# Designing a nanobody against a KaiB family protein

The target is a circadian clock KaiB family protein from Alphaproteobacteria.

Target sequence: MDLVETPSSGAVLRLRLYVARSTPNSVRAEHNLSLILDGLDLGTTPPELEIIDVFSQPRRAITDGIIVTPTLICQAADKRLFLMGDLTDHAQVRRVLMDLMTA

Starting nanobody, numbered sequentially along the chain: DVQLQESGGGLVQAGGSLRLSCAASGSTKKFIAWGWWRQAPGKEREFVARIFRSGRIELADSVKGRFTISIDSAENTLALQMNRLKPEDTAVYYCFALRRRNYWGQGTQVTVSS

Here is the predicted structure of the unmutated complex.
């Protein structure tokens, strides 16, 4: 196993936001995620982002263990967190994402 | 679905300028971020510049004061004005957009000769 990494910032931040079409909570979650990311220093590595509609891709939702929508899965390296709801608390979500990017 | 197409690359002498453009197909109103990365031979892709939906701009330290990023909403294009180019700016420049997923262009070559 090669443990020596290039000098890029920590592990890549991977974000998957599961939504249910254009329901009000899903629309708010997408909007809030946009604002949350706008307020972060994303560094030199872009996050990997996907917004996934559970009605269009139900098998992905099942595989990822999605119980409710909207749900944001935040992953970096071996850490994986689920944030349920519409992401209204921007500061809390930003703290979670910053901790993942620096861990 | 978004498609990104870069243009404006080429060969330029050190100290010169180039303007890159990135045309987006489809709506750009919901872009979270729109920007440029570059990759030199034998190196990893590195961040150059991005502009957020709010208008906030981030620039890599190596290009601050030399590069300017802007959006032309009427033309649905992103521009990168590159001034005082150096040989170390030689790279393939990629347009990048963050919306419902990551979108990348195919790249445009910029070569800065000494």
């Amino acid at each position: 196993m090669d443990l020596v990494e290039t000098p890029s910032s920590g592990a890549v931040l991977r974000l998957r936001l599961y939504v249910a079409r254009s329901t009000p909570n899903s629309v708010r979650a997408e909007h809030n995620l946009s604002l949350i990311l706008d307020g972060l220093d994303l560094g030199t590595t872009p996050p990997e982002l996907e917004i996934i509609d559970v009605f269009s891709q139900p098998r992905r939702a099942i595989t990822d263990g999605i119980i409710v929508t909207p749900t944001l899965i935040c992953q970096a390296a071996d850490k994986r967190l689920f944030l349920m709801g519409d992401l209204t608390d921007h500061a809390q979500v930003r703290r979670v994402l910053m901790d993942l990017m620096t861990a | 679905d978004v498609q990104l197409q870069e243009s404006g690359g080429g060969l330029v002498q050190a100290g010169g300028s180039l303007r890159l453009s990135c045309a987006a197909s489809g709506s750009t109103k919901k872009f979270i971020a729109w920007g440029w990365w570059r990759q030199a031979p034998g190196k990893e892709r590195e961040f150059v510049a991005r502009i957020f939906r709010s208008g906030r701009i981030e620039l890599a330290d190596s290009v601050k004061g030399r590069f300017t990023i802007s959006i032309d909403s009427a033309e649905n294009t992103l521009a990168l004005q590159m001034n005082r180019l150096k040989p170390e700016d030689t790279a393939v420049y990629y347009c990048f957009a963050l919306r419902r997923r990551n979108y990348w262009g195919q790249g445009t070559q910029v070569t800065v000769s000494s």

All structures and binding effects here are model predictions, and experiments might show something different.

## Trial 1

Problem: In the binder's CDR2, what follows from changing arginine 50 to leucine and serine 54 to threonine?

Solution: Predicted binding is far weaker, so the starting design remains the running best. Arg50 lies against the target's Leu42 and hydrogen-bonds to its Gly43 backbone, while Ser54 hydrogen-bonds to its Asp38. The variant has no reliable placement. Leucine cannot donate arginine's side-chain bond, and threonine's extra methyl may crowd the site, but either edit could be responsible.

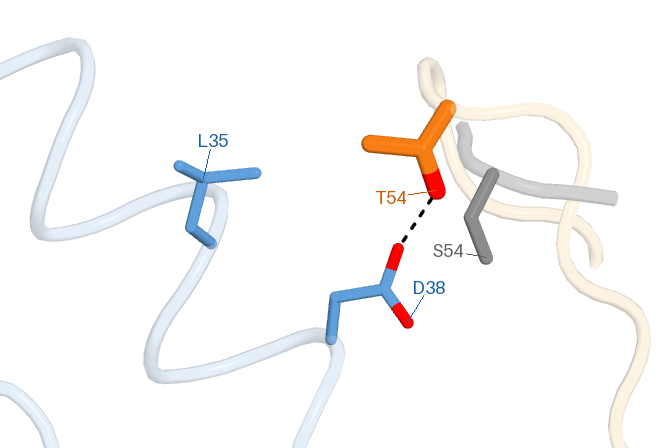
Serine 54 to threonine near the target's Leu35 and Asp38, with the old side chain gray, the new one orange and target residues blue. These views use one predicted model apiece and draw its polar contacts as dashes; a bond that most other predictions lack is treated as absent in the text.

## Trial 2

Problem: What happens on changing arginine 56 to isoleucine in CDR2 and asparagine 102 to lysine in CDR3?

Solution: The pair is expected to reduce affinity greatly and is dropped. Arg56 forms a salt bridge with the target's Asp38 and hydrogen-bonds to its Asp38 and Leu40 backbone; Asn102 bonds to its Pro47 and Leu49 backbone. The variant docks differently, with Ile56 grazing the target's Val27 and His31, and Lys102 touching and hydrogen-bonding to its Leu37. Removing both polar anchors probably unsettles the original arrangement.

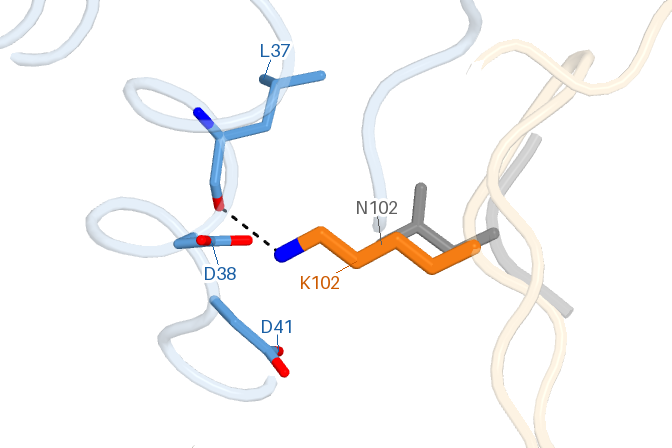
Asparagine 102 to lysine, with the old binder laid onto the new pose, near the target's Leu37, Asp38 and Asp41.

## Trial 3

Problem: How does the binder respond to changing glutamate 58 to aspartate in CDR2?

Solution: Computed binding goes up, and this becomes the running best. Glu58 sits close to the target's Asp41, another negative charge, whereas the shorter Asp58 makes no lasting contact. Easing that repulsion plausibly outweighs the accompanying loss of packing between the binder's Arg50 and the target's Leu42.

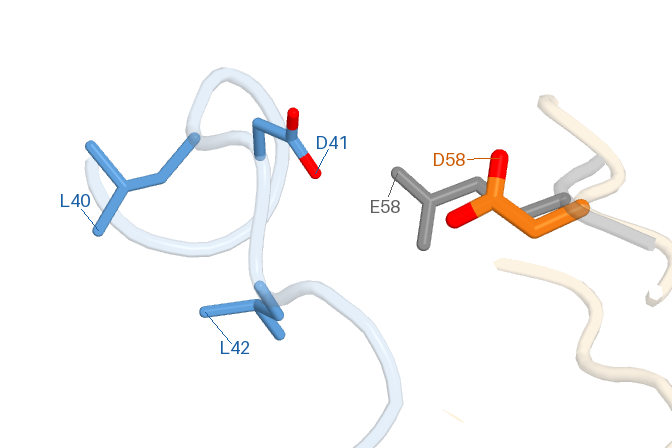
Glutamate 58 to aspartate beside the target's Leu40, Asp41 and Leu42.

## Trial 4

Problem: With Asp58 in place, what does changing arginine 56 to valine do?

Solution: The predicted effect is strongly negative, and Arg56 stays. Valine cannot replace its hydrogen bonds to the target's Asp38 and Leu40 backbone and makes no persistent contact. Binder neighbors are affected too: Arg50 loses its bond to the target's Gly43, Phe52 trades Leu42 for Gly39, and Asp58 approaches Asp41. This single edit suggests that arginine's long, hydrogen-donating side chain steadies the whole CDR2 patch.

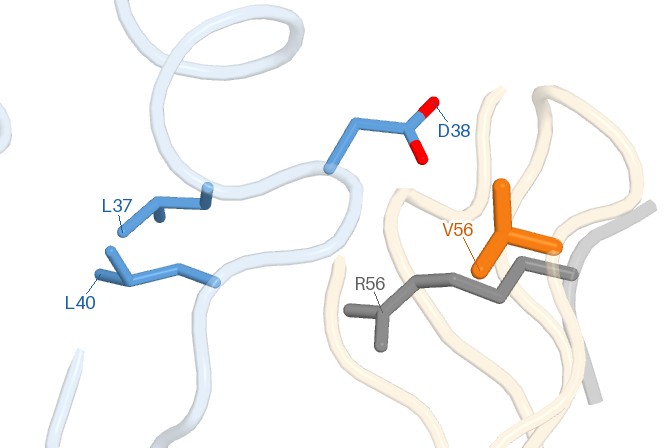
Arginine 56 to valine near the target's Leu37, Asp38 and Leu40.

## Trial 5

Problem: In CDR3, what comes of changing phenylalanine 96 to histidine and asparagine 102 to histidine?

Solution: The variant is much less likely to bind, by the model, and is discarded. Phe96 rests on the target's Pro46, and Asn102 bonds to the nearby backbone, but the edited binder finds no dependable pose. Histidine may be too polar for the first job and the wrong shape for the second; the two effects cannot be separated.

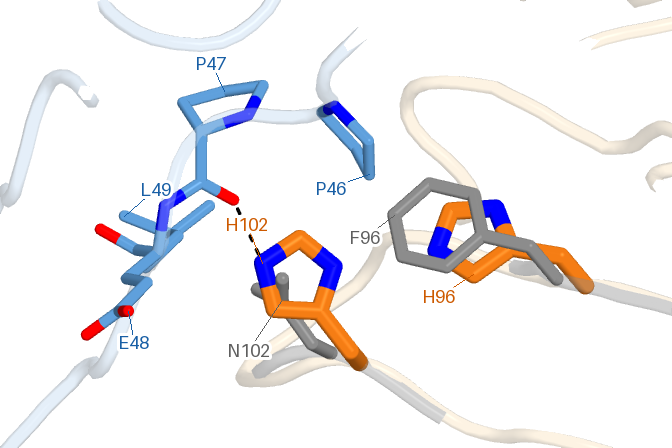
Phenylalanine 96 to histidine and asparagine 102 to histidine along the target's Pro46 to Leu49.

## Trial 6

Problem: What results from changing phenylalanine 52 to tyrosine in CDR2 and phenylalanine 96 to leucine in CDR3?

Solution: The binder is predicted to bind more weakly, so both phenylalanines remain. Tyr52 still meets the target's Asp38 and Leu42, and Leu96 still touches its Pro46. The binder's Asp58, however, comes near the target's Asp41. That repulsion, or a poorer fit at either edited site, may account for the decline.

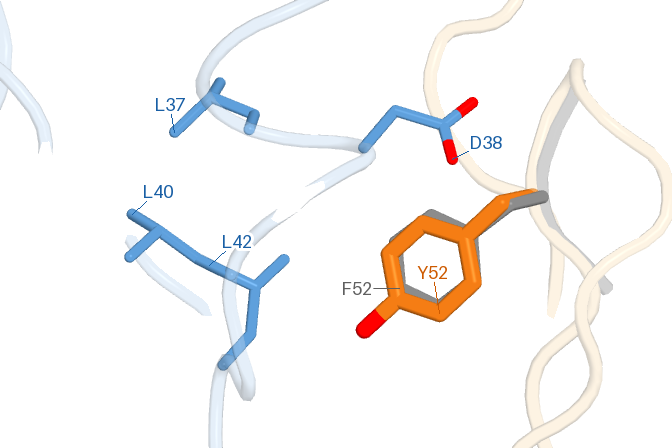
Phenylalanine 52 to tyrosine among the target's Leu37, Asp38, Leu40 and Leu42.

## Trial 7

Problem: How does CDR3 take phenylalanine 96 to serine, arginine 100 to lysine and asparagine 102 to isoleucine?

Solution: Computed binding goes down sharply, leaving the running best unchanged. Arg100 forms a salt bridge with the target's Glu30, leans on its Ile51 and shares a backbone hydrogen bond with that residue. No convincing pose survives the edits. Lysine keeps the charge, but serine offers the target's Pro46 little surface and isoleucine lacks asparagine's bonding amide, so the losses may compound.

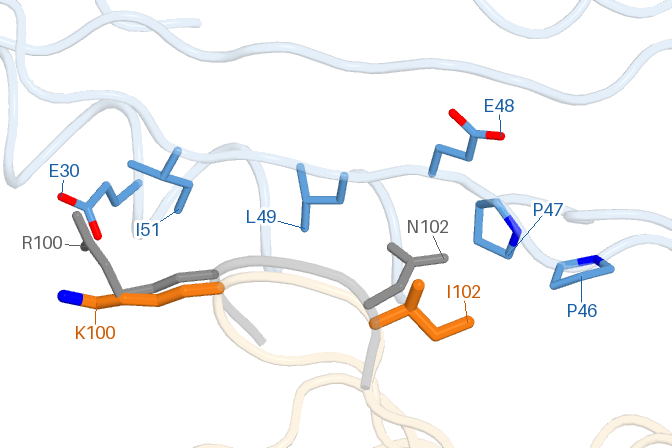
Arginine 100 to lysine and asparagine 102 to isoleucine near the target's Glu30, Pro47, Leu49 and Ile51.

## Trial 8

Problem: What is the effect of phenylalanine 52 to histidine, arginine 56 to aspartate and phenylalanine 96 to isoleucine?

Solution: These edits are expected to reduce affinity severely, and none is kept. The model cannot place the variant with confidence. Aspartate would bring negative charge toward the target's Asp38, where arginine donates hydrogen bonds, and the other edits alter packing on its Leu42 and Pro46. Trial 4 suggests that losing Arg56 could suffice.

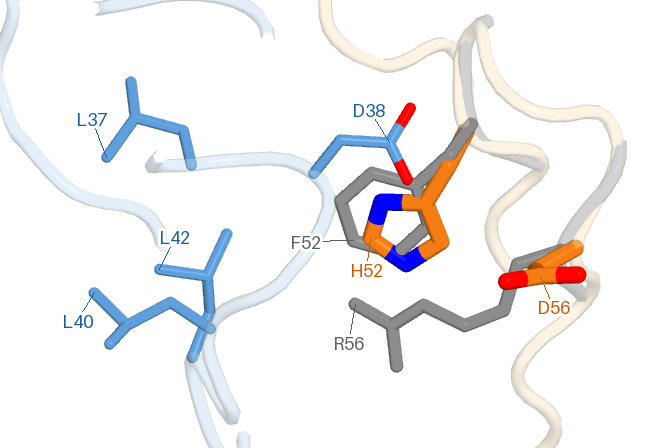
Phenylalanine 52 to histidine and arginine 56 to aspartate, laid onto the earlier pose, near the target's Asp38, Leu40 and Leu42.

## Trial 9

Problem: How does the design fare with arginine 50 to asparagine and asparagine 102 to methionine?

Solution: It is predicted to bind far more weakly and is set aside. Both original residues hydrogen-bond to target backbone, Arg50 at Gly43 and Asn102 at Pro47 and Leu49. The variant's pose is uncertain, perhaps because asparagine lacks arginine's reach and methionine has no hydrogen-bond donor in its side chain.

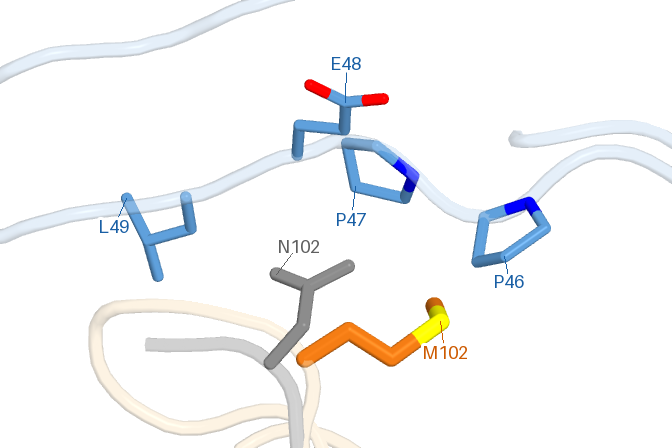
Asparagine 102 to methionine, laid onto the earlier pose, along the target's Pro46 to Leu49.

## Trial 10

Problem: What about isoleucine 32 to leucine in CDR1, with phenylalanine 96 to tyrosine and asparagine 102 to threonine?

Solution: By the model, binding becomes much less likely, and the running best holds. Ile32 nestles against Ser34 and Leu37 on the target's helix, while Phe96 and Asn102 engage its Pro46, Pro47 and Leu49. Although the edits look conservative, no credible pose emerges. These sites may need precise shapes, but no individual edit can be blamed.

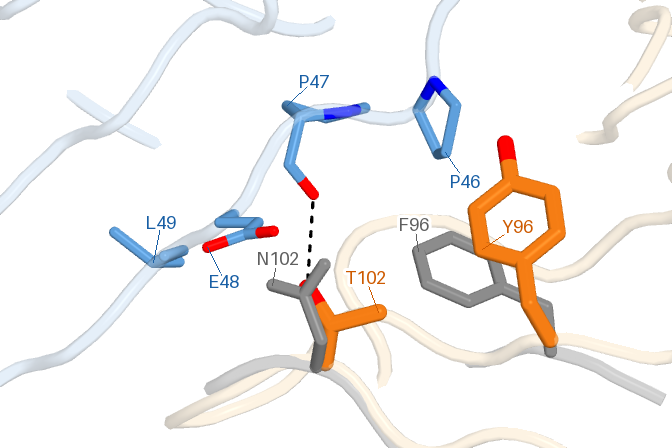
Phenylalanine 96 to tyrosine and asparagine 102 to threonine beside the target's Pro46 to Leu49.

## Trial 11

Problem: What follows from arginine 56 to aspartate, arginine 99 to serine and arginine 100 to glutamate?

Solution: The predicted effect is heavily negative, so all three arginines stay. Arg99 only brushes the target's Leu49 and Ile51, but the other edits reverse charges facing its Asp38 and Glu30. Repulsion could explain why the variant has no settled pose, though the loss of Arg56's hydrogen bonds may be enough.

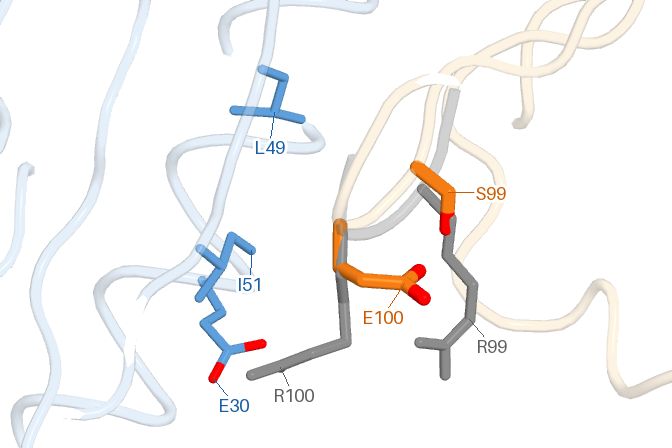
Arginine 99 to serine and arginine 100 to glutamate, laid onto the earlier pose, near the target's Glu30, Leu49 and Ile51.

## Trial 12

Problem: Across the three CDRs, what comes of lysine 29 to glycine, arginine 53 to glutamine and arginine 100 to aspartate?

Solution: The combination is expected to enhance affinity, and all three edits enter the running best. Position 29 has no regular contact either way, and Gln53 skims the target's Ser34 and Asp38 as arginine does. Asp100 keeps the backbone bond to the target's Ile51 but loses the packing there and the Glu30 salt bridge. The contacts do not explain the gain, though they show that this bridge is dispensable here.

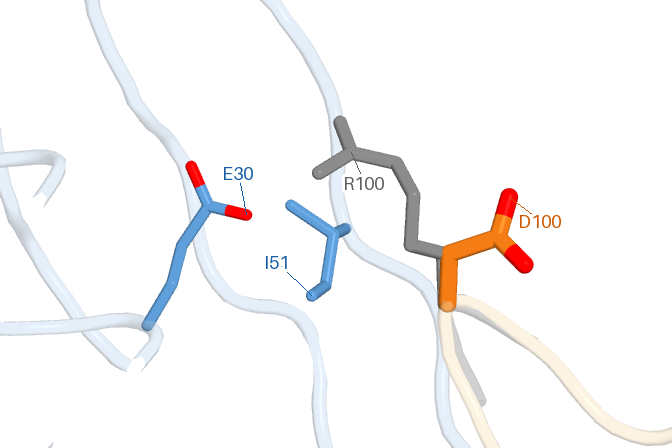
Arginine 100 to aspartate near the target's Glu30 and Ile51.

## Trial 13

Problem: What happens with glutamine 53 to aspartate, aspartate 58 to glutamate and aspartate 100 to arginine?

Solution: Computed binding goes down, and the trial 12 design stands. Arg100 regains the target's Glu30 and its packing on Ile51, and Arg50 again touches the target's Leu42. The binder's framework Trp37 exchanges a hydrogen bond to the target's Thr44 for packing on Thr44 and Thr45. However, Glu58 again nears the target's Asp41, and Asp53 grazes its Asp38. These like-charge pairings may outweigh the recovered contacts.

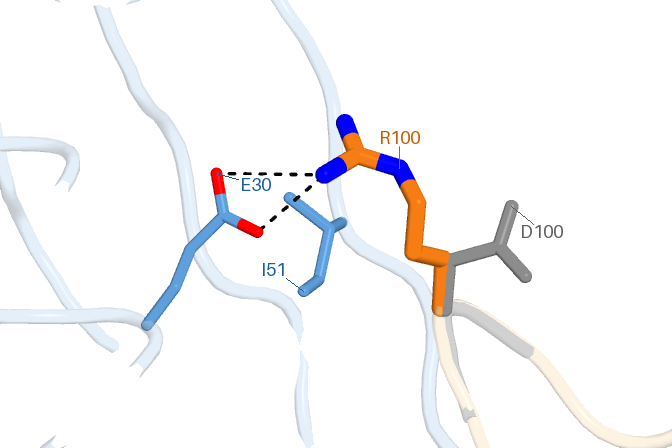
Aspartate 100 to arginine beside the target's Glu30 and Ile51.

## Trial 14

Problem: What does changing aspartate 100 to leucine do on its own?

Solution: The binder is predicted to bind much more weakly, so Asp100 is retained. Leucine preserves the backbone bond to the target's Ile51 and adds packing against it, so the contacts do not account for the drop. Possibly a purely hydrophobic side chain is poorly suited to this spot near the target's charged Glu30.

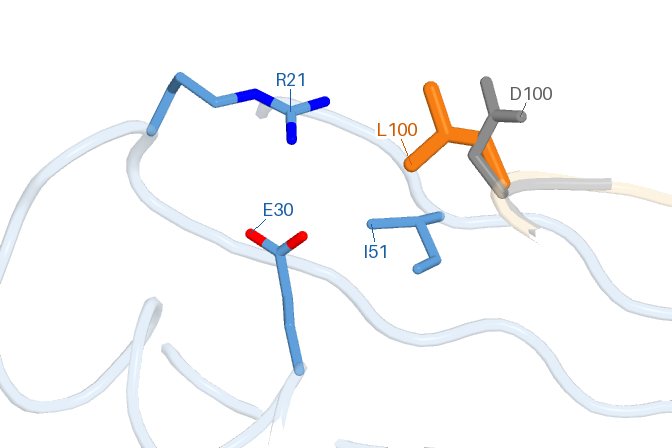
Aspartate 100 to leucine near the target's Arg21, Glu30 and Ile51.

## Trial 15

Problem: In CDR2, what is the result of phenylalanine 52 to serine and glutamine 53 to valine?

Solution: The model makes this variant far less likely to bind, and it is not carried forward. Ser52 hydrogen-bonds to the target's Asp38, and Val53 presses against the same residue. But Phe52's packing on the target's Asp38 and Leu42 disappears, as does the contact between the binder's Trp104 and the target's Pro46. The new contacts probably cannot replace that nonpolar surface.

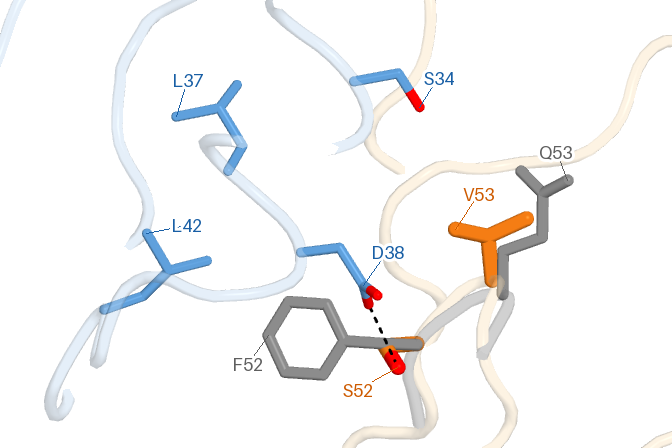
Phenylalanine 52 to serine and glutamine 53 to valine near the target's Ser34, Leu37, Asp38 and Leu42.

## Trial 16

Problem: In CDR3, what follows from arginine 99 to tyrosine and aspartate 100 to arginine?

Solution: The predicted effect is positive, and the pair joins the running best. Arg100 recovers its salt bridge to the target's Glu30 and packing on Ile51, this time without the acidic edits of trial 13. Tyr99 only brushes the target's Leu49, while the binder's Gln53 gains a hydrogen bond to the target's Ser34. The added contacts plausibly help, though neither edit is isolated.

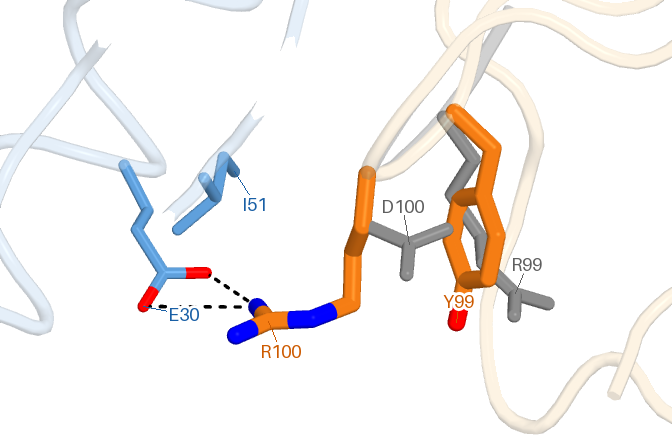
Arginine 99 to tyrosine and aspartate 100 to arginine near the target's Glu30 and Ile51.

## The best design and what the target wants

The trial 16 design is the best overall: DVQLQESGGGLVQAGGSLRLSCAASGSTGKFIAWGWWRQAPGKEREFVARIFQSGRIDLADSVKGRFTISIDSAENTLALQMNRLKPEDTAVYYCFALYRRNYWGQGTQVTVSS

It carries lysine 29 to glycine, arginine 53 to glutamine, glutamate 58 to aspartate and arginine 99 to tyrosine. It is predicted to bind far more tightly than the start, with a confidently modelled interface.

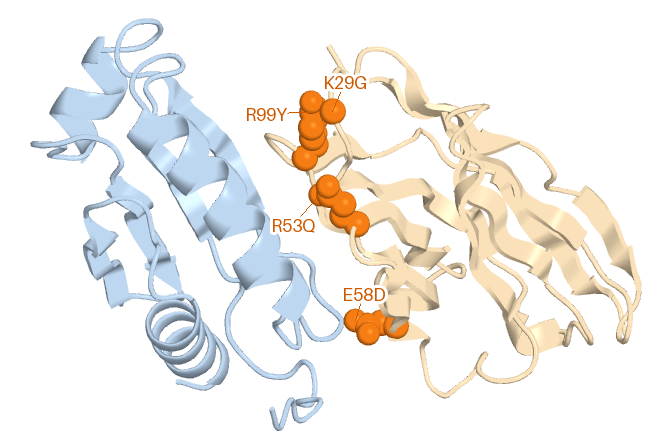
The final complex, with the target pale blue, the binder pale orange and side chains that differ from the start as orange spheres.

Along the target's helix and following loop, the predictions favor hydrophobic Ile32 against Leu37 and aromatic Phe52 against Leu42. Around them sit hydrogen-bonding binder side chains: Gln53 to Ser34, Ser54 to Asp38, and the long Arg50 and Arg56 to exposed backbone. Arg56 has the clearest individual support.

Farther along, the favored binder surrounds the target's Pro46 with the rings of Trp37, Phe96 and Trp104, and sets Phe47 on Thr44 and Leu98 on Pro47 and Leu49. The binder's Asn102 and the backbone of residue 100 hydrogen-bond along the edge of the target's strand. Every replacement of Asn102 fares badly in the model, though always alongside other edits. Position 100 accommodates aspartate, but the best design uses arginine to reach the target's Glu30.

The predictions argue against leucine at binder position 100, against giving up aromatic packing or backbone hydrogen bonds, and against acidic side chains that reach toward the target's Asp38 or Asp41.